# Mutations in a minibinder against a DUF86 domain-containing protein

The target was a DUF86 domain-containing protein from Micrococcales.

Target sequence: MSEDRSSPSEVVEALRRALAQCQHITGVGQSRFMSEDLDGQVLRLAGERLIITVQAALDDLSMPFLDANADLPFHLVRGMRNRLAHGYDDIDPAIVWATLAGRLPDFIVEVTRRLEVQS

Starting binder: MSLAERFFEFIREAADSESVRRLIEAFRRLGDFEAVEALREFSRLAKELKESEEVSEEEEEEIRRLARRIYKAIYMYRPDNPVFRRLLRKIKER

Modelled complex:
């Protein structure tokens, strides 16, 4: 089922969930997210996993949608996923924060909007 | 013929070619090892099917599934990757 593709509504639901989770994590503030204690460590792990989860939802987008929407920065999200999937000790947490606090929510909102209009 | 079908036929014909090797290296440089593994498996299966008298529905479905995974990856990278842009232009011109 899913390797052929999920329905657009399933992708939208996954992206909405990811957006809400992203907003929850960033709602703690950058200082809390960046702290060296276990609370900060857990928040950063959750944020990294969230980026991976977003890419998994994007992998279910149809080829016509990807072809029609090449102006969106899919490569940035997929590239971040690649670094996180292999990155063990080399991911700058400030980059993860900037992704979660700005670029990723904006991207999710726009992909969702286009899915609802173009489907 | 859809672009996805053109990509499938292009890669199937090129299974042991320099094009497949260049794609593997491009994906490796991007750190996209899921795409590397999909392309390696595609290449292996395409070679086996070339040498076979009969192809099961399951084998045909699997090779097409792998092709779609590779194609989606190429489409996601194409804005900033000249190797993928040139490849897609060649496929469209066929």
């Amino acid at each position: 089922m899913s390797e052929d593709r999920s329905s657009p509504s399933e992708v939208v639901e996954a992206l909405r969930r990811a957006l809400a989770q992203c907003q929850h994590i960033t709602g703690v503030g950058q200082s809390r997210f960046m702290s060296e204690d276990l609370d900060g460590q857990v928040l950063r792990l959750a944020g990294e996993r969230l980026i991976i989860t977003v890419q998994a939802a994007l992998d279910d987008l149809s080829m016509p949608f990807l072809d029609a929407n090449a102006d969106l920065p899919f490569h940035l999200v997929r590239g971040m996923r690649n670094r996180l999937a292999h990155g063990y000790d080399d991911i700058d947490p400030a980059i993860v924060w900037a992704t979660l606090a700005g670029r990723l929510p904006d991207f999710i909102v726009e992909v969702t909007r286009r899915l609802e209009v173009q489907s | 013929m859809s672009l996805a079908e053109r990509f499938f036929e292009f890669i199937r014909e090129a299974a042991d070619s320099e094009s497949v090797r260049r794609l593997i290296e491009a994906f490796r440089r991007l750190g996209d090892f899921e795409a590397v593994e999909a392309l390696r498996e595609f290449s292996r299966l395409a070679k086996e099917l070339k040498e076979s008298e009969e192809v099961s529905e399951e084998e045909e479905e699997e090779i097409r599934r792998l092709a779609r995974r590779i194609y989606k990856a190429i489409y996601m990278y194409r804005p900033d990757n000249p190797v993928f842009r040139r490849l897609l232009r060649k496929i469209k011109e066929r």

All structures and binding outcomes were computed, and none was measured experimentally.

## Trial 1: D32V and Y75W

D32V with Y75W made predicted binding much weaker, and the starting design remained the running best. Binder D32, in a loop, had formed salt bridges with target R78 and R81, which valine cannot do. Binder Y75, on helix 4, had lain against target L66 and hydrogen-bonded to target D67. The variant could not be placed reliably, and either lost charge or added bulk may have been responsible.

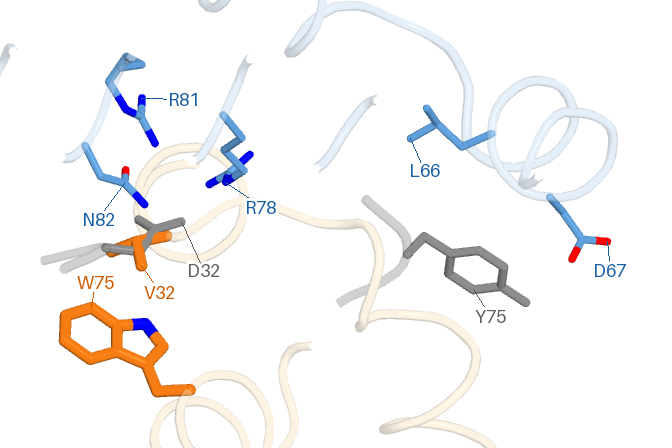
Y75W and D32V overlaid on the earlier pose near target L66, D67, R78 and R81, with old side chains gray, new ones orange and target residues blue. Only one of the repeated predictions is pictured each time, with dashes for its possible hydrogen bonds; a bond that most other predictions lack is treated as absent in the text.

## Trial 2: P79R

P79R strengthened predicted binding and became the running best. In the loop after helix 4, proline had only grazed target A70 and H75. Arginine hydrogen-bonded to the backbone of target D71 and rested against P73 and H75. The gain could have come from these contacts or from relieving proline's constraint on the loop.

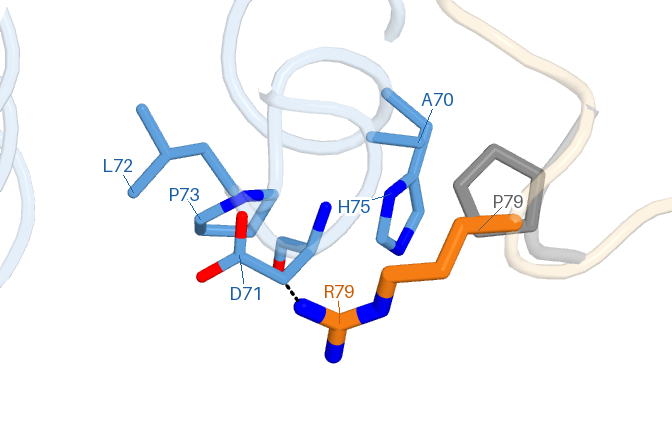
P79R beside target D71, P73 and H75.

## Trial 3: A4V, R78L and R79M

Predicted binding was far weaker with A4V, R78L and R79M, which were discarded. Binder R78 had held target D67 through a salt bridge and a backbone hydrogen bond, while binder A4 had no stable contact. No dependable pose emerged, plausibly because hydrophobic replacements for both arginines could not supply their polar bonds.

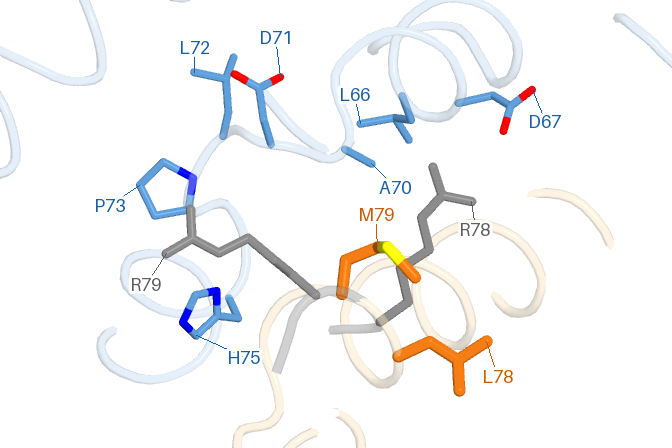
R79M and R78L overlaid on the earlier pose near target D67, D71 and H75.

## Trial 4: D32T and R78A

Combining D32T with R78A also left predicted binding much weaker than in the running best. The mutations removed the binder's acid facing target R78 and R81 and its base facing target D67. Losing both charge pairings may explain why the complex could not be modelled with confidence.

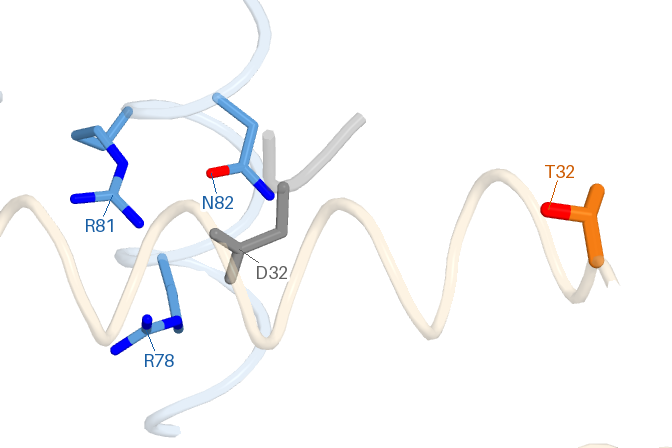
D32T overlaid on the earlier pose near target R78, R81 and N82.

## Trial 5: E5Q, G31S and D32S

E5Q, G31S and D32S sharply weakened predicted binding and were not kept. Binder E5 had made no lasting contact, and G31 had merely brushed target N82 and H86. The pose became uncertain, perhaps because the D32 salt bridges were gone, although replacing glycine might also have strained the loop.

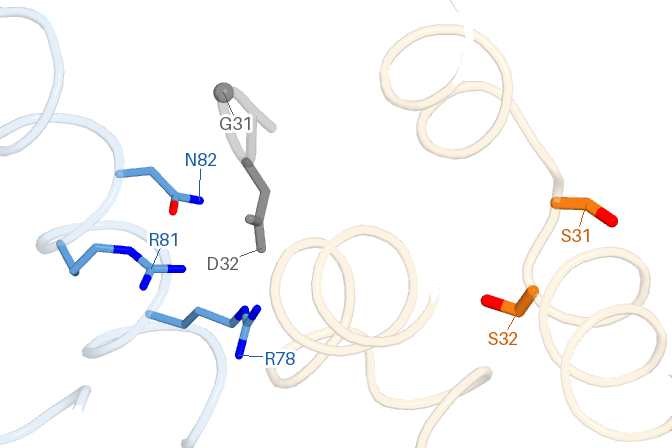
D32S and G31S overlaid on the earlier pose near target R78, R81 and N82.

## Trial 6: M76N and D80Q

With M76N and D80Q, predicted binding was much weaker, so the running best stood. Binder M76, on helix 4, had nestled among target L58, L66, F74 and R78, and binder D80 had hydrogen-bonded to target H75. No reliable pose was found. Short, polar asparagine probably suited the largely hydrophobic patch poorly, though its effect was not isolated.

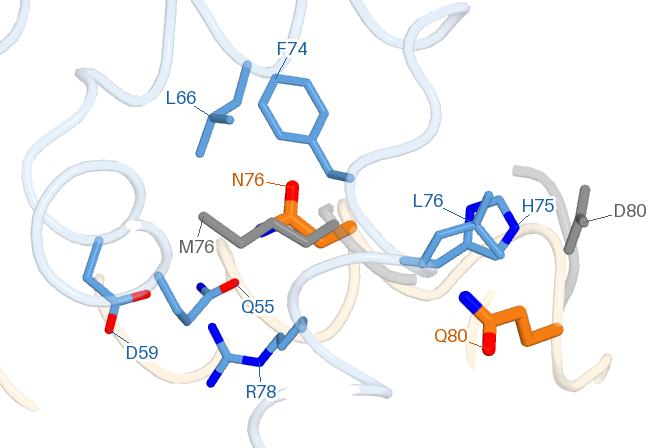
M76N and D80Q overlaid on the earlier pose near target L66, F74 and H75.

## Trial 7: A4S, K72H and M76K

A4S, K72H and M76K gave far weaker predicted binding and were dropped. Binder K72 had hydrogen-bonded to the backbone of target D59 and L61 while lying across M63 and L66. Histidine may have lacked the reach for this, and lysine at 76 would have brought charge to the hydrophobic patch. The variant's placement was too uncertain to tell.

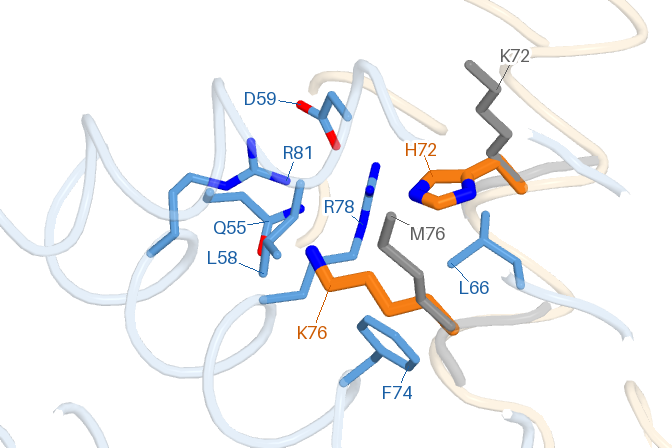
K72H and M76K overlaid on the earlier pose near target L58, D59, L66 and F74.

## Trial 8: A4I and Y71M

Predicted binding grew stronger with A4I and Y71M, and both entered the running best. Isoleucine on binder helix 1 touched target M63, where alanine had made no consistent contact. Methionine on helix 4 kept tyrosine's contact with the same residue. A better hydrophobic fit around target M63 was a plausible cause, but neither mutation was tested alone.

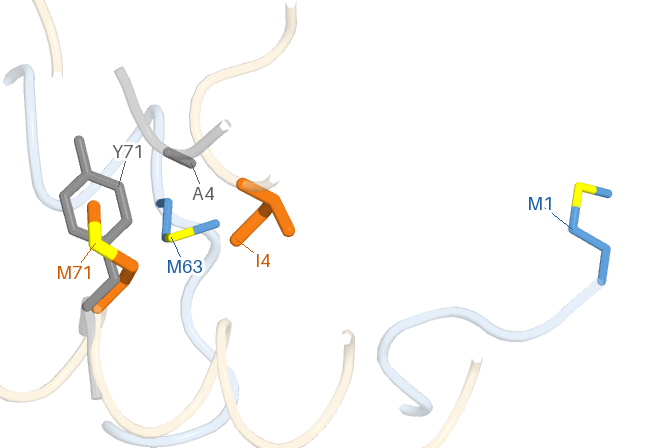
A4I and Y71M beside target M1 and M63.

## Trial 9: F33P and R78K

F33P with R78K weakened predicted binding and was set aside. Proline, on binder helix 3, still touched target H86. Lysine kept the salt bridge to target D67 but lost arginine's hydrogen bonds to the backbone of L66 and D67, suggesting that charge alone was insufficient. Binder D32 also lost its salt bridge to target R81, and the bonds to target N82 rearranged, possibly because proline disturbed the adjacent loop.

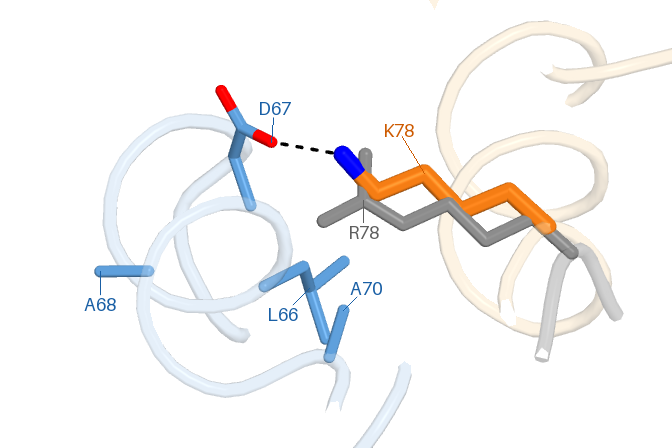
R78K beside target L66, D67 and A70.

## Trial 10: I4A, I11L and Y75L

I4A, I11L and Y75L produced stronger predicted binding and a new running best. The restored alanine now touched target M63, so that contact did not require isoleucine. Binder position 11 had no persistent target contact before or after. Leucine at 75 met target M63, L66 and D67, as tyrosine had, while binder R68 gained contact with target M63. A smaller side chain may have let helix 4 settle better, but the contacts did not single out a cause.

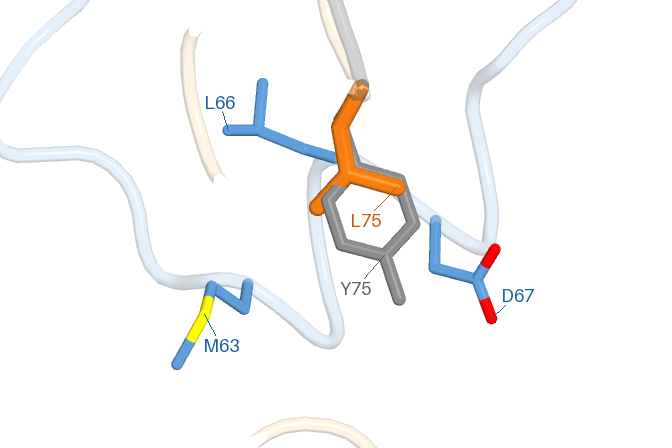
Y75L beside target M63, L66 and D67.

## Trial 11: A4T, E5M and M76I

Predicted binding was weaker after A4T, E5M and M76I, and the running best was unchanged. Threonine still touched target M63, and binder position 5 stayed clear of the target. Isoleucine at 76 retained target L66 and F74 but lost L58 and the backbone hydrogen bond to H75. Its shorter, branched side chain may have lacked methionine's reach.

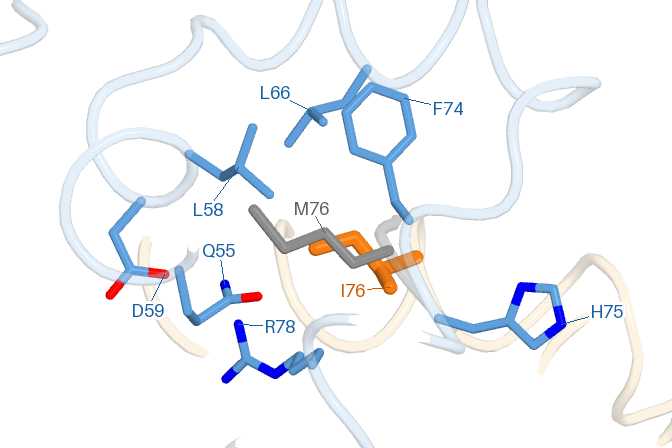
M76I beside target L58, L66, F74 and H75.

## Trial 12: F8D

F8D alone made predicted binding much weaker and was rejected. Neither side chain at this helix 1 position made steady contact with the target, yet the pose shifted and binder R79 lost contact with target H75. Phenylalanine may have supported the binder's own fold in a way that charged aspartate could not.

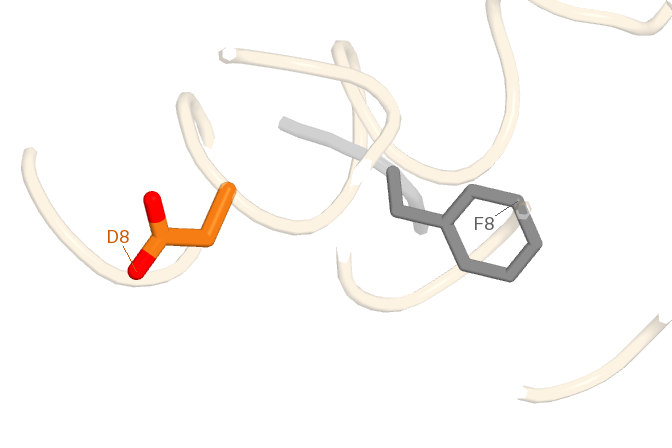
F8D, with the old binder overlaid on the new pose and no target residue near enough to draw.

## Trial 13: D32L, R78N and R79V

D32L, R78N and R79V greatly weakened predicted binding and were not carried forward. No trustworthy pose remained. As in trial 4, the binder had lost its charged partners for target R78, R81 and D67, which could account for the result without any contribution from valine.

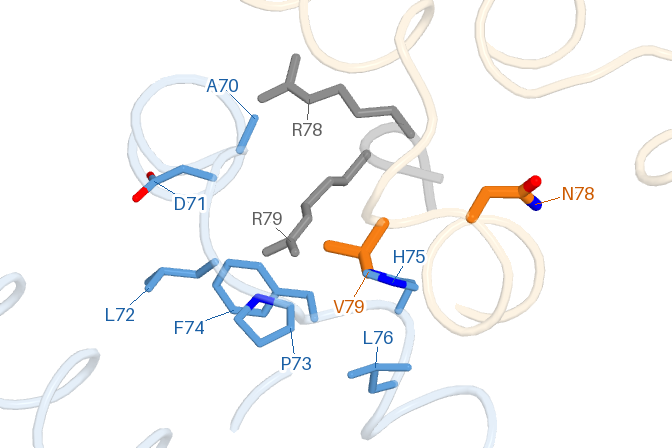
R79V and R78N overlaid on the earlier pose near target D71, P73 and H75.

## Trial 14: D32K, R65H and K92I

Far weaker predicted binding followed D32K, R65H and K92I, leaving the running best in place. Binder R65 had no stable contact, but K92, on helix 5, had formed a salt bridge with target D67. Removing it while setting a lysine opposite target R78 and R81 probably spoiled the charge match, though the new pose was unresolved.

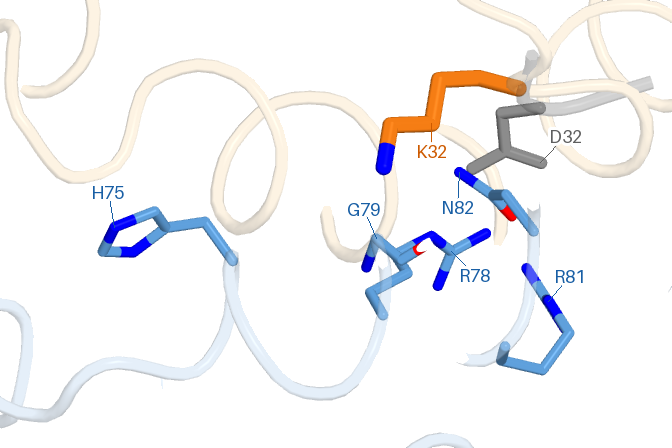
D32K overlaid on the earlier pose near target R78, R81 and N82.

## Trial 15: L75F, M76L and R79K

L75F, M76L and R79K gave much weaker predicted binding and were discarded. Phenylalanine kept the contacts at 75, but leucine at 76 lost target L58, R78 and the backbone bond to H75. Lysine at 79 bonded to the backbone of target A70 instead of D71. Binder A4 and R68 also lost target M63, suggesting a looser fit overall.

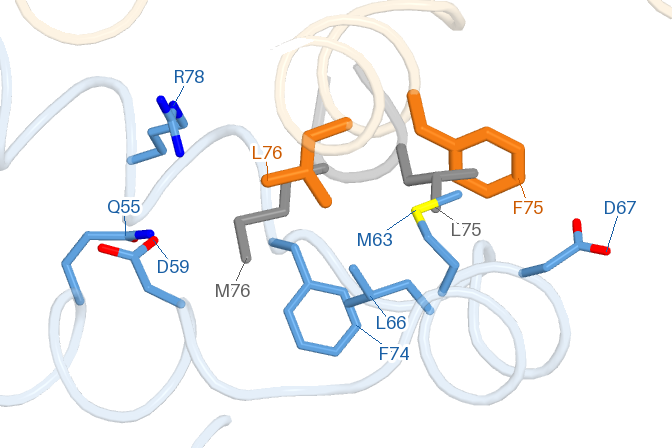
M76L and L75F beside target M63, L66, D67 and F74.

## Trial 16: R79G

R79G left predicted binding essentially unchanged and did not displace the running best. Glycine gave up arginine's contacts with target D71 and H75 and only skimmed A70. Those contacts therefore seemed dispensable here, and the gain in trial 2 may have owed more to removing proline.

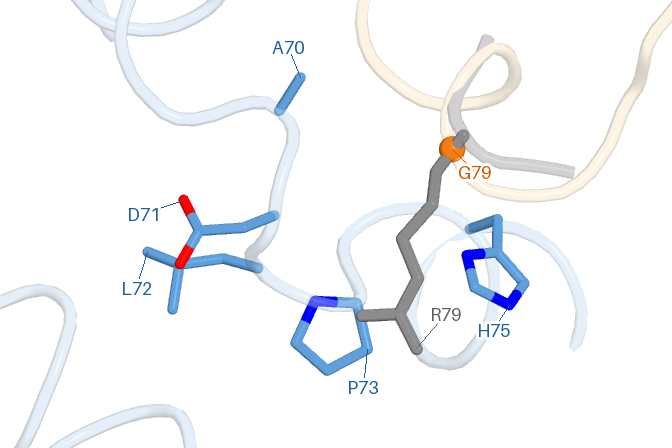
R79G beside target A70, D71 and H75.

## What the predictions favored

The best design overall came from trial 10 and carried I11L, Y71M, Y75L and P79R. Its interface was modelled with confidence, and its predicted binding was much stronger than that of the starting design.

Final binder: MSLAERFFEFLREAADSESVRRLIEAFRRLGDFEAVEALREFSRLAKELKESEEVSEEEEEEIRRLARRIMKAILMYRRDNPVFRRLLRKIKER

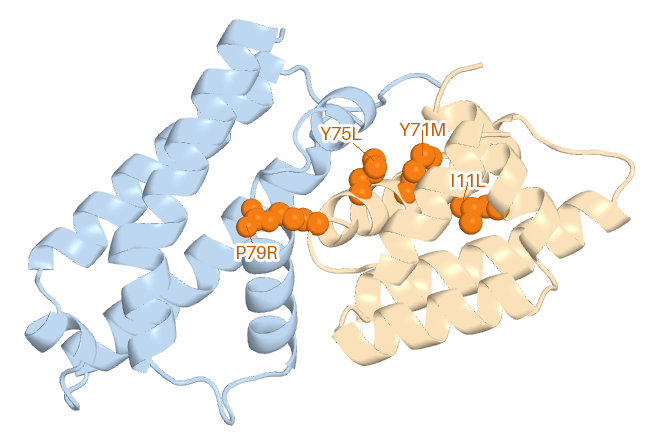
The final complex, with the target pale blue, the binder pale orange and side chains that differ from the start as orange spheres.

The predictions favored a hydrophobic face on binder helix 4, with M71 and L75 against target M63 and a long, unbranched M76 reaching target L58, L66 and F74. Polar contacts bordered this face: binder K72 bonded to the target backbone, and Y77, never varied, bonded to target R78 and N82. The favored charges were an acid at binder 32, facing target R78 and R81, and arginine at binder 78, supported by K92, facing target D67.

Every variant that replaced binder D32, M76 or R78 had weaker predicted binding, although each carried other mutations too. Binder position 4 accepted alanine or isoleucine, and position 79 accepted arginine or glycine. The predictions argued against proline at 79, polar or shorter branched residues at 76, loss of the paired charges, and an acid in place of binder F8, even though that residue lay outside the interface.